A minibinder against a DNA alkylation repair enzyme

The starting design is a helical minibinder of 89 residues, set against a DNA alkylation repair enzyme from Rubripirellula obstinata. All structures, gains and losses here are computed rather than measured.

Target sequence: MLILVGQYERAAKPKNPHREFECREIVEFYLANLDAVNNWDIVDSTAPKILGAWLVEKYDERDVLDRLAASDVLWERRVAVLATFSLIKNDEFEEIIELSERLMDDGHDLMNKAIGWMLREMGNRDQSQLEKFLKKHAKTMPRTMLRYSIEKLSREERTKWMNH

Starting binder: GEEEMKEEFRELKEKLLEKVKDKKNENAARFVRQMAKIERQFEEDFEEVEGSEIEMEAVLAYYMSLMENYFVIFRKREEKEEREERARQ

Modelled complex:
């Protein structure tokens, strides 16, 4: 899977005249072989760099995140969440917000941690977006998800949100 | 040529910004910032491939497509806001 990341990064260079075709082939191969993406290390190293990177430029294909988030397979749900990291780096927060709301009751610790991590990354880019999310959800969020999302806030702010 | 490609980029950029100019909301402001970022990235990447028409054409095609992608995002966000506003009324 790390080889596939390198292949995508080379294919995705703007100067590549076959860019769209080659990137699409790699993304389709990734999605067709998610059974090999079966632990959190592989998910976290591949989902942002392949699927997320593709979806930055392919808005009309972002509904794949909804399909993955609805999967009975843990790793597919985590792929959906981690793909939003690339969108967050491009100041696009709607996807992580919507996925967080849909997956808030998922129950799996690795999902709570992944969602909390992505919410933290959103806050690192735009703290007001994180605060808006927390005003709406802090009382009902899984405690692990909340704890992960606020890690970079001040001690006083963390205490406030954890007791909210 | 090179100047014609730069002009194609600028023409699309200006066309899309014109469609947003009367909007005074967060979605429009974000689109304007995204377009500025794309322009800086285009200028850097296009300069790096000067002398190779094939690579210059590829860079132009990529960034023009990216501008259109963000315009689609802007429009979809505006449509969603309009639907939500109507539902509240």
């Amino acid at each position: 899977m790390l080889i596939l990341v390198g292949q995508y990064e080379r294919a995705a260079k703007p100067k590549n005249p076959h860019r769209e075709f080659e990137c699409r082939e790699i993304v389709e191969f990734y999605l067709a072989n998610l059974d090999a993406v079966n632990n959190w290390d592989i998910v976290d190293s591949t989902a942002p760099k392949i699927l997320g990177a593709w979806l930055v430029e392919k808005y009309d294909e972002r509904d794949v995140l909804d399909r993955l988030a609805a999967s009975d397979v843990l790793w597919e749900r985590r792929v959906a969440v981690l793909a939003t990291f690339s969108l967050i780096k491009n100041d696009e927060f709607e996807e992580i917000i919507e996925l967080s709301e849909r997956l808030m009751d998922d129950g799996h610790d690795l999902m709570n941690k992944a969602i909390g991590w992505m919410l933290r990354e959103m806050g690192n880019r735009d703290q007001s977006q994180l605060e808006k999310f927390l005003k709406k959800h802090a009382k009902t969020m899984p405690r692990t998800m909340l704890r992960y999302s606020i890690e970079k806030l001040s001690r006083e702010e963390r205490t406030k949100w954890m007791n909210h | 040529g090179e100047e014609e490609m730069k002009e194609e980029f600028r023409e699309l950029k200006e066309k899309l910004l014109e469609k947003v100019k009367d909007k005074k909301n967060e979605n429009a402001a974000r689109f304007v910032r995204q377009m500025a970022k794309i322009e800086r990235q285009f200028e850097e990447d296009f300069e790096e491939v000067e002398g190779s028409e094939i690579e210059m054409e590829a860079v132009l095609a990529y960034y023009m497509s990216l501008m259109e992608n963000y315009f689609v995002i802007f429009r979809k966000r505006e449509e969603k806001e309009e639907r939500e506003e109507r539902a509240r009324q």

Helix 3 supplies most of the interface. Binder I54, E55, A58, V59, Y62 and Y63, with V49 from helix 2, cover the target's P14, K15, P17 and R19. Further along, binder L66 meets target E57, binder N69 hydrogen-bonds to the backbone of target V56, E57 and Y59, and binder V72, I73 and K76 gather around target Y59. Binder K37 and Y70 hydrogen-bond to target N90 and E92 respectively, while binder R77 and K80 form salt bridges with the target's acidic patch of E92, E94 and E98. Each mutant is built on the best design so far, called the parent sequence.

Trying Q34K+Y70Q, binding to the target rises, per model. Binder Q34 only grazes the target, whereas K34 hydrogen-bonds to the backbone of target N90. Binder Q70 gives up the tyrosine's hydrogen bond to target E92. Lysine plausibly suits this acidic neighbourhood, though neither change is tested alone. Both carry forward.

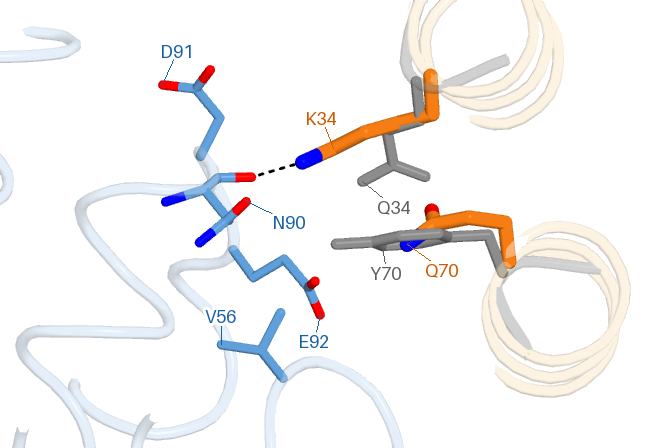
Q34K and Y70Q near target N90, D91 and E92, with old side chains gray, new ones orange and target residues blue. Dashes in these pictures mark polar contacts in a single prediction; the text goes by what most predictions agree on, which may be fewer bonds.

The Y62L+K76P mutant, modelled with the target, is seemingly a much weaker binder. Binder L62 still rests against target P14 and R19, but P76 loses the lysine's contact with target Y59. Proline lacks a backbone NH and may also disturb helix 3. The parent sequence stays.

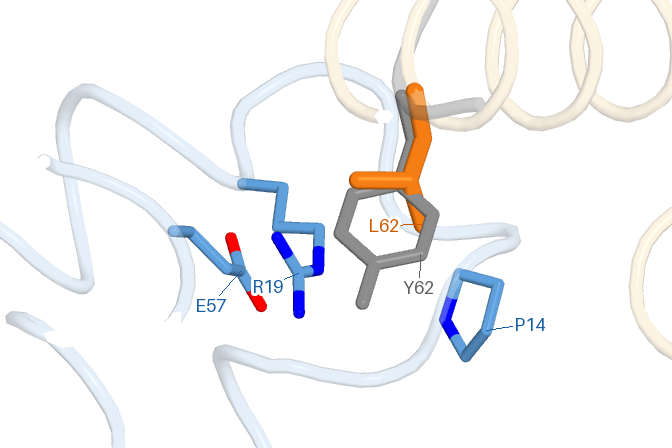
Y62L beside target P14, R19 and E57.

The binder with E55Q+Y62R should bind far less avidly than the parent sequence, by prediction. Binder Q55 adds a hydrogen bond to the backbone of target K15. The new arginine pairs with target E57 but brings its positive charge close to target R19, and binder I54 and A58 lose contacts with the nearby target loop. Repulsion and looser packing may outweigh the new bonds. Neither change is kept.

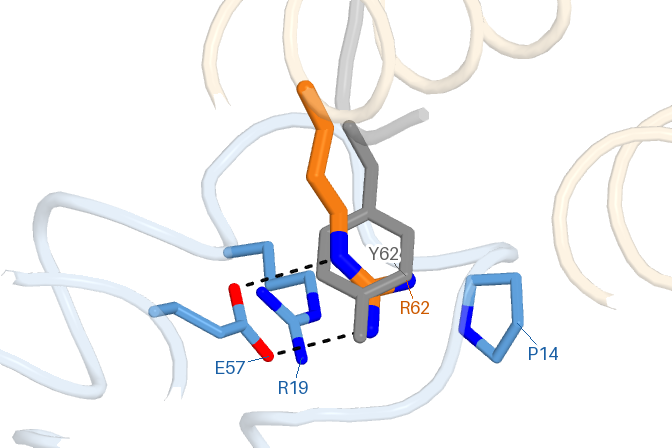
Y62R with target P14, R19 and E57.

Where E11D+Y62H is made, predicted affinity climbs. Binder H62 preserves the packing against target P14 and R19 and adds a hydrogen bond to R19, which an uncharged histidine can accept. Binder position 11 has no lasting target contact before or after, so histidine is the likelier, though unproven, contributor. Both changes join the parent sequence.

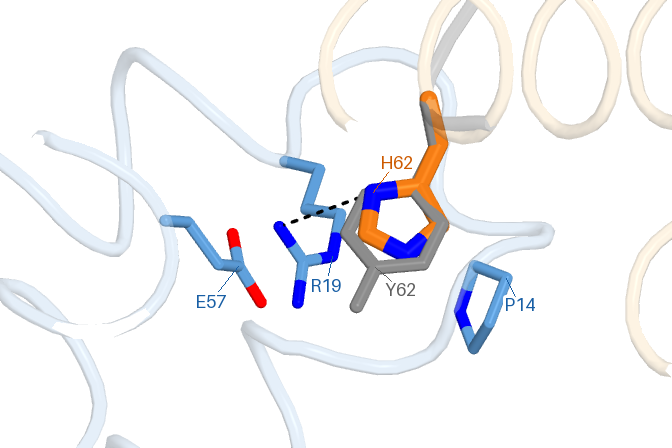
Y62H next to target P14, R19 and E57.

On the matter of E55Y+V59L, modelled binding suffers. The larger side chains keep the same partners, target K15 for binder Y55 and target P14 and K15 for binder L59, but binder V49 comes away from K15. Extra bulk may alter how this loop seats. The mutant is set aside.

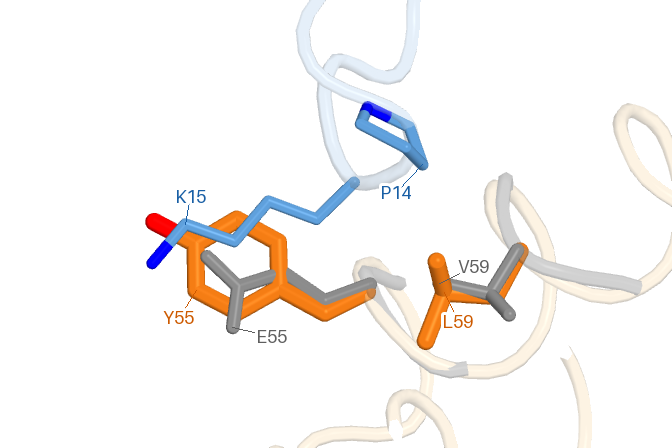
E55Y and V59L at target P14 and K15.

The way I read the prediction, L66A+R77D is a large loss for binding. Binder A66 no longer reaches target E57, and D77 places a negative charge near target E94, where arginine had packed. Binder N69 also loses its hydrogen bond to the backbone of target Y59. Lost packing and repulsion could both matter, and the parent sequence stands.

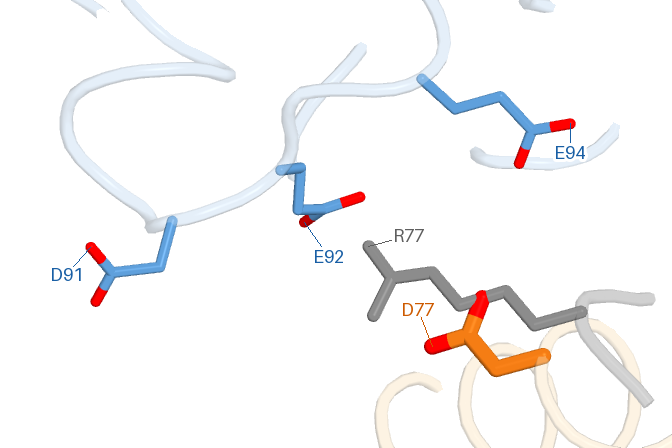
R77D near target D91, E92 and E94.

Trying H62F+N69H, binding drops sharply, per model. Binder F62 retains the packing but cannot hydrogen-bond to target R19. Binder H69 bonds to the target backbone at V56 but no longer at Y59, while binder L66 and I73 lose their contacts with target E57 and Y59. The ring may fit this backbone less well than a compact amide. Both changes are discarded.

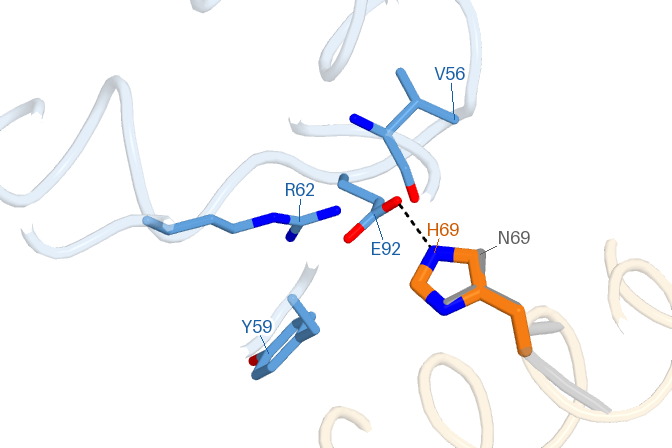
N69H near target V56 and Y59, with the old binder overlaid on the new pose.

Modelled in complex, V49W+I73H appears to be a far weaker binder. Binder W49 loses the valine's contact with target K15. Binder H73 still touches target Y59, but nearby binder N69 loses its backbone hydrogen bonds and its contact with target E57. This suggests a disturbed fit at the centre of the interface. The parent sequence is retained.

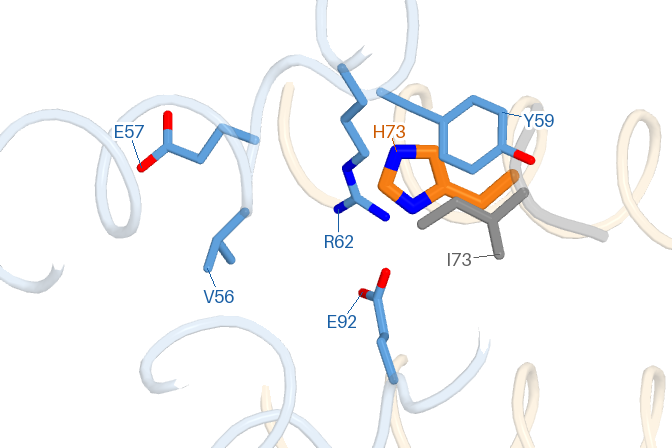
I73H among target V56, E57 and Y59.

The binder with E8Q+V72L is expected to bind more avidly than the parent sequence. Leucine reaches further than valine, and binder L72 now lies against target D60 as well as Y59. Binder position 8 makes no stable contact either way, so the wider packing is the likelier explanation, although the pair is not separated. Both carry forward.

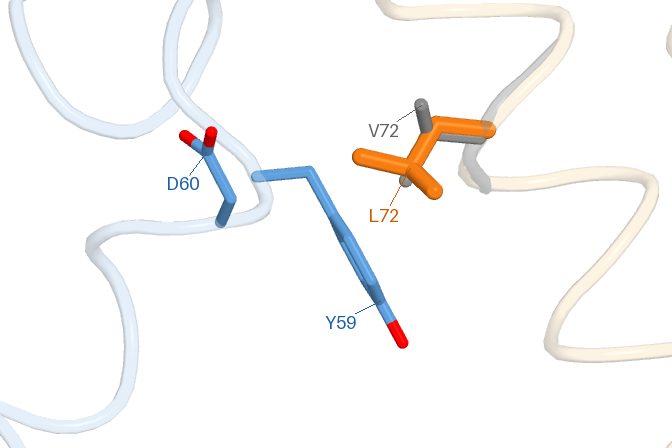
V72L beside target Y59 and D60.

Where Q70L+L72Y is made, computed affinity falls steeply. Binder L70 loses a glancing contact with target E92. Binder Y72 keeps the packing and adds a hydrogen bond to target D60, yet binder N69 loses its bond to the backbone of target Y59. The added bond may come at the expense of a more useful one. Neither change is adopted.

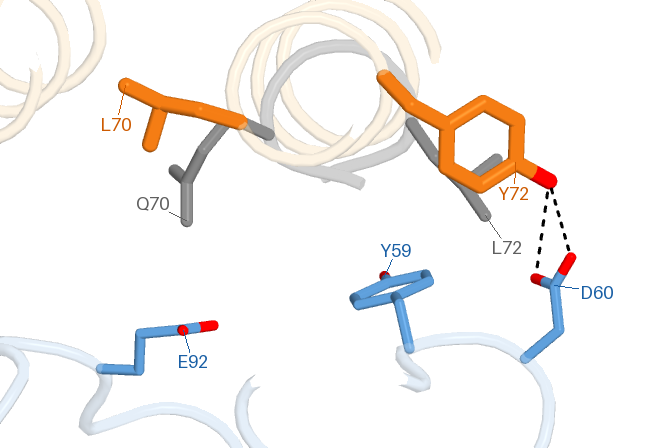
Q70L and L72Y with target Y59, D60 and E92.

As for Y63L+N69D, predicted binding suffers badly. Binder L63 only brushes target P14, and binder D69 loses the backbone hydrogen bonds to target V56 and Y59. Aspartate resembles asparagine in size but lacks its hydrogen-bond donor, a likely handicap here. New salt bridges elsewhere do not compensate, so the parent sequence remains.

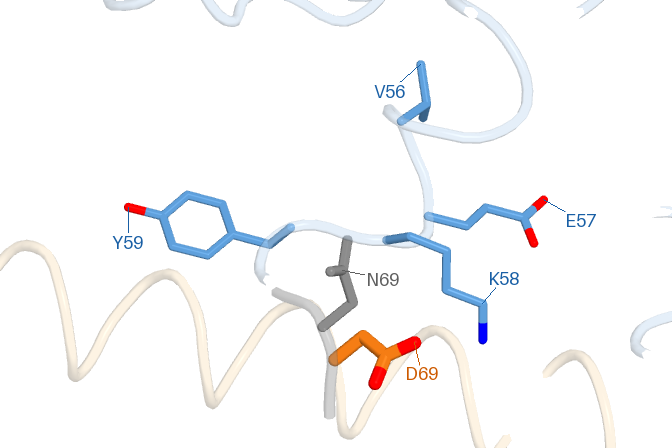
N69D alongside target V56, E57, K58 and Y59.

As I see it, Q70R+K80I is a loss for modelled binding. Binder R70 gains a salt bridge to target E92, but I80 forfeits the one to target E98, and binder R77 stops packing against target E94. The placement of positive charge seems to matter, since net charge is unchanged. The mutant is dropped.

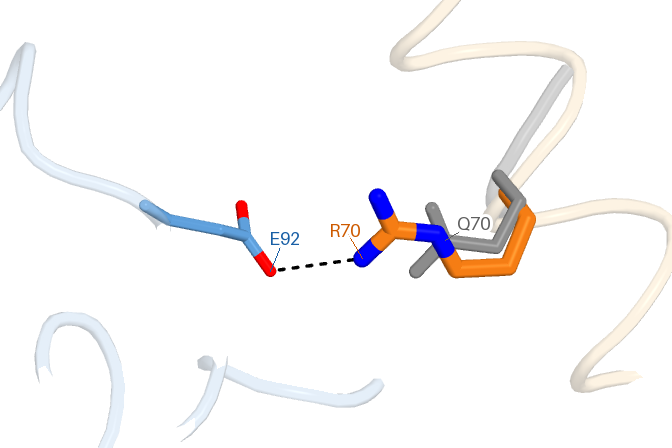
Q70R near target E92.

Trying K34M+Y63R, binding drops, per model. Binder M34 loses the hydrogen bond to the backbone of target N90, although binder R30 picks one up there. Binder R63 scarcely reaches target P14, and binder R77 loses its salt bridge with target E94. Any of these losses could contribute. The parent sequence is unchanged.

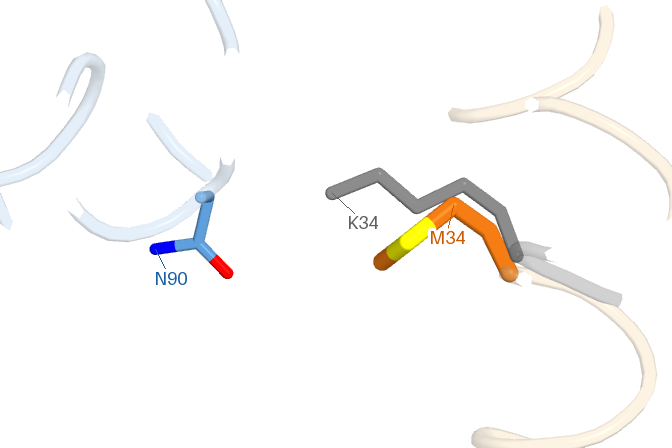
K34M beside target N90.

The E55A+R77E mutant, modelled with the target, is seemingly a weaker binder. Binder A55 retains little contact with target K15, E77 loses the arginine's pairing with target E94, and binder K80 parts from target E98. As with aspartate, an acid at binder position 77 looks poorly matched to this acidic patch. Neither change stays.

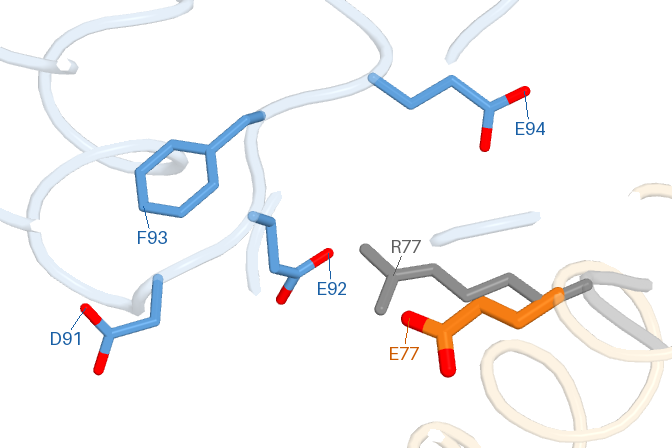
R77E with target D91, E92, F93 and E94.

The binder with I73W+R77Y is predicted to bind much less avidly than the parent sequence. Binder W73 spreads over target V56, E57 and Y59, while binder N69 loses its hold on V56 and E57, perhaps crowded out by the large ring. Binder Y77 also gives up the salt bridge to target E94. Both changes are left behind.

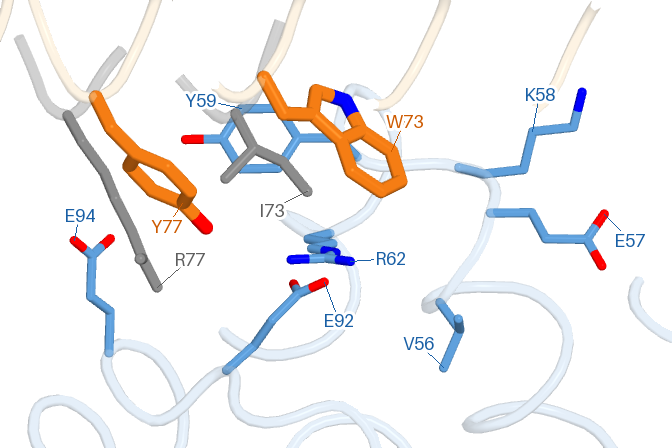
I73W and R77Y among target V56, E57, Y59, E92 and E94.

The best design overall is E8Q+E11D+Q34K+Y62H+Y70Q+V72L. Its predicted binding is far better than the starting design's, and its interface is modelled with confidence.

Final binder: GEEEMKEQFRDLKEKLLEKVKDKKNENAARFVRKMAKIERQFEEDFEEVEGSEIEMEAVLAHYMSLMENQFLIFRKREEKEEREERARQ

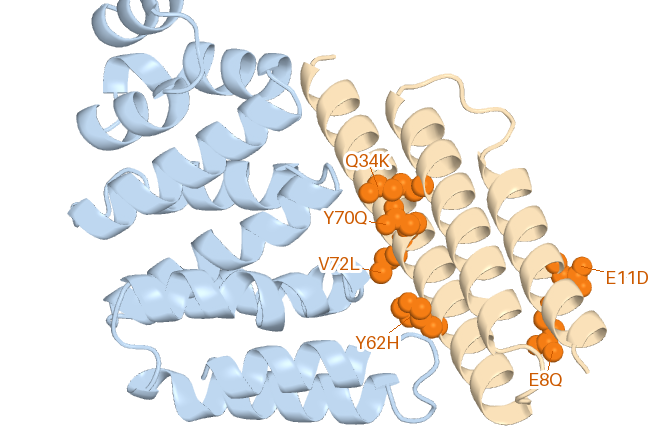
The final complex, with the target pale blue, the binder pale orange and side chains that differ from the start as orange spheres.

Because changes come in pairs, the preferences of single positions are inferences. Around target P14 to R19, the predictions favor histidine at binder position 62, which packs and hydrogen-bonds, with binder V49, E55, V59 and Y63 left in place. Along target V56 to D60, they favor the backbone-binding amide of binder N69, flanked by medium aliphatic side chains at L66, L72 and I73. Toward target N90 to E98, they favor positive side chains at binder K34, R77 and K80, alongside a neutral, polar Q70. They disfavor proline within helix 3, arginine facing target R19, acids at binder position 77, and larger rings at binder positions 72 or 73, where extra contact tends to come with lost bonds from N69.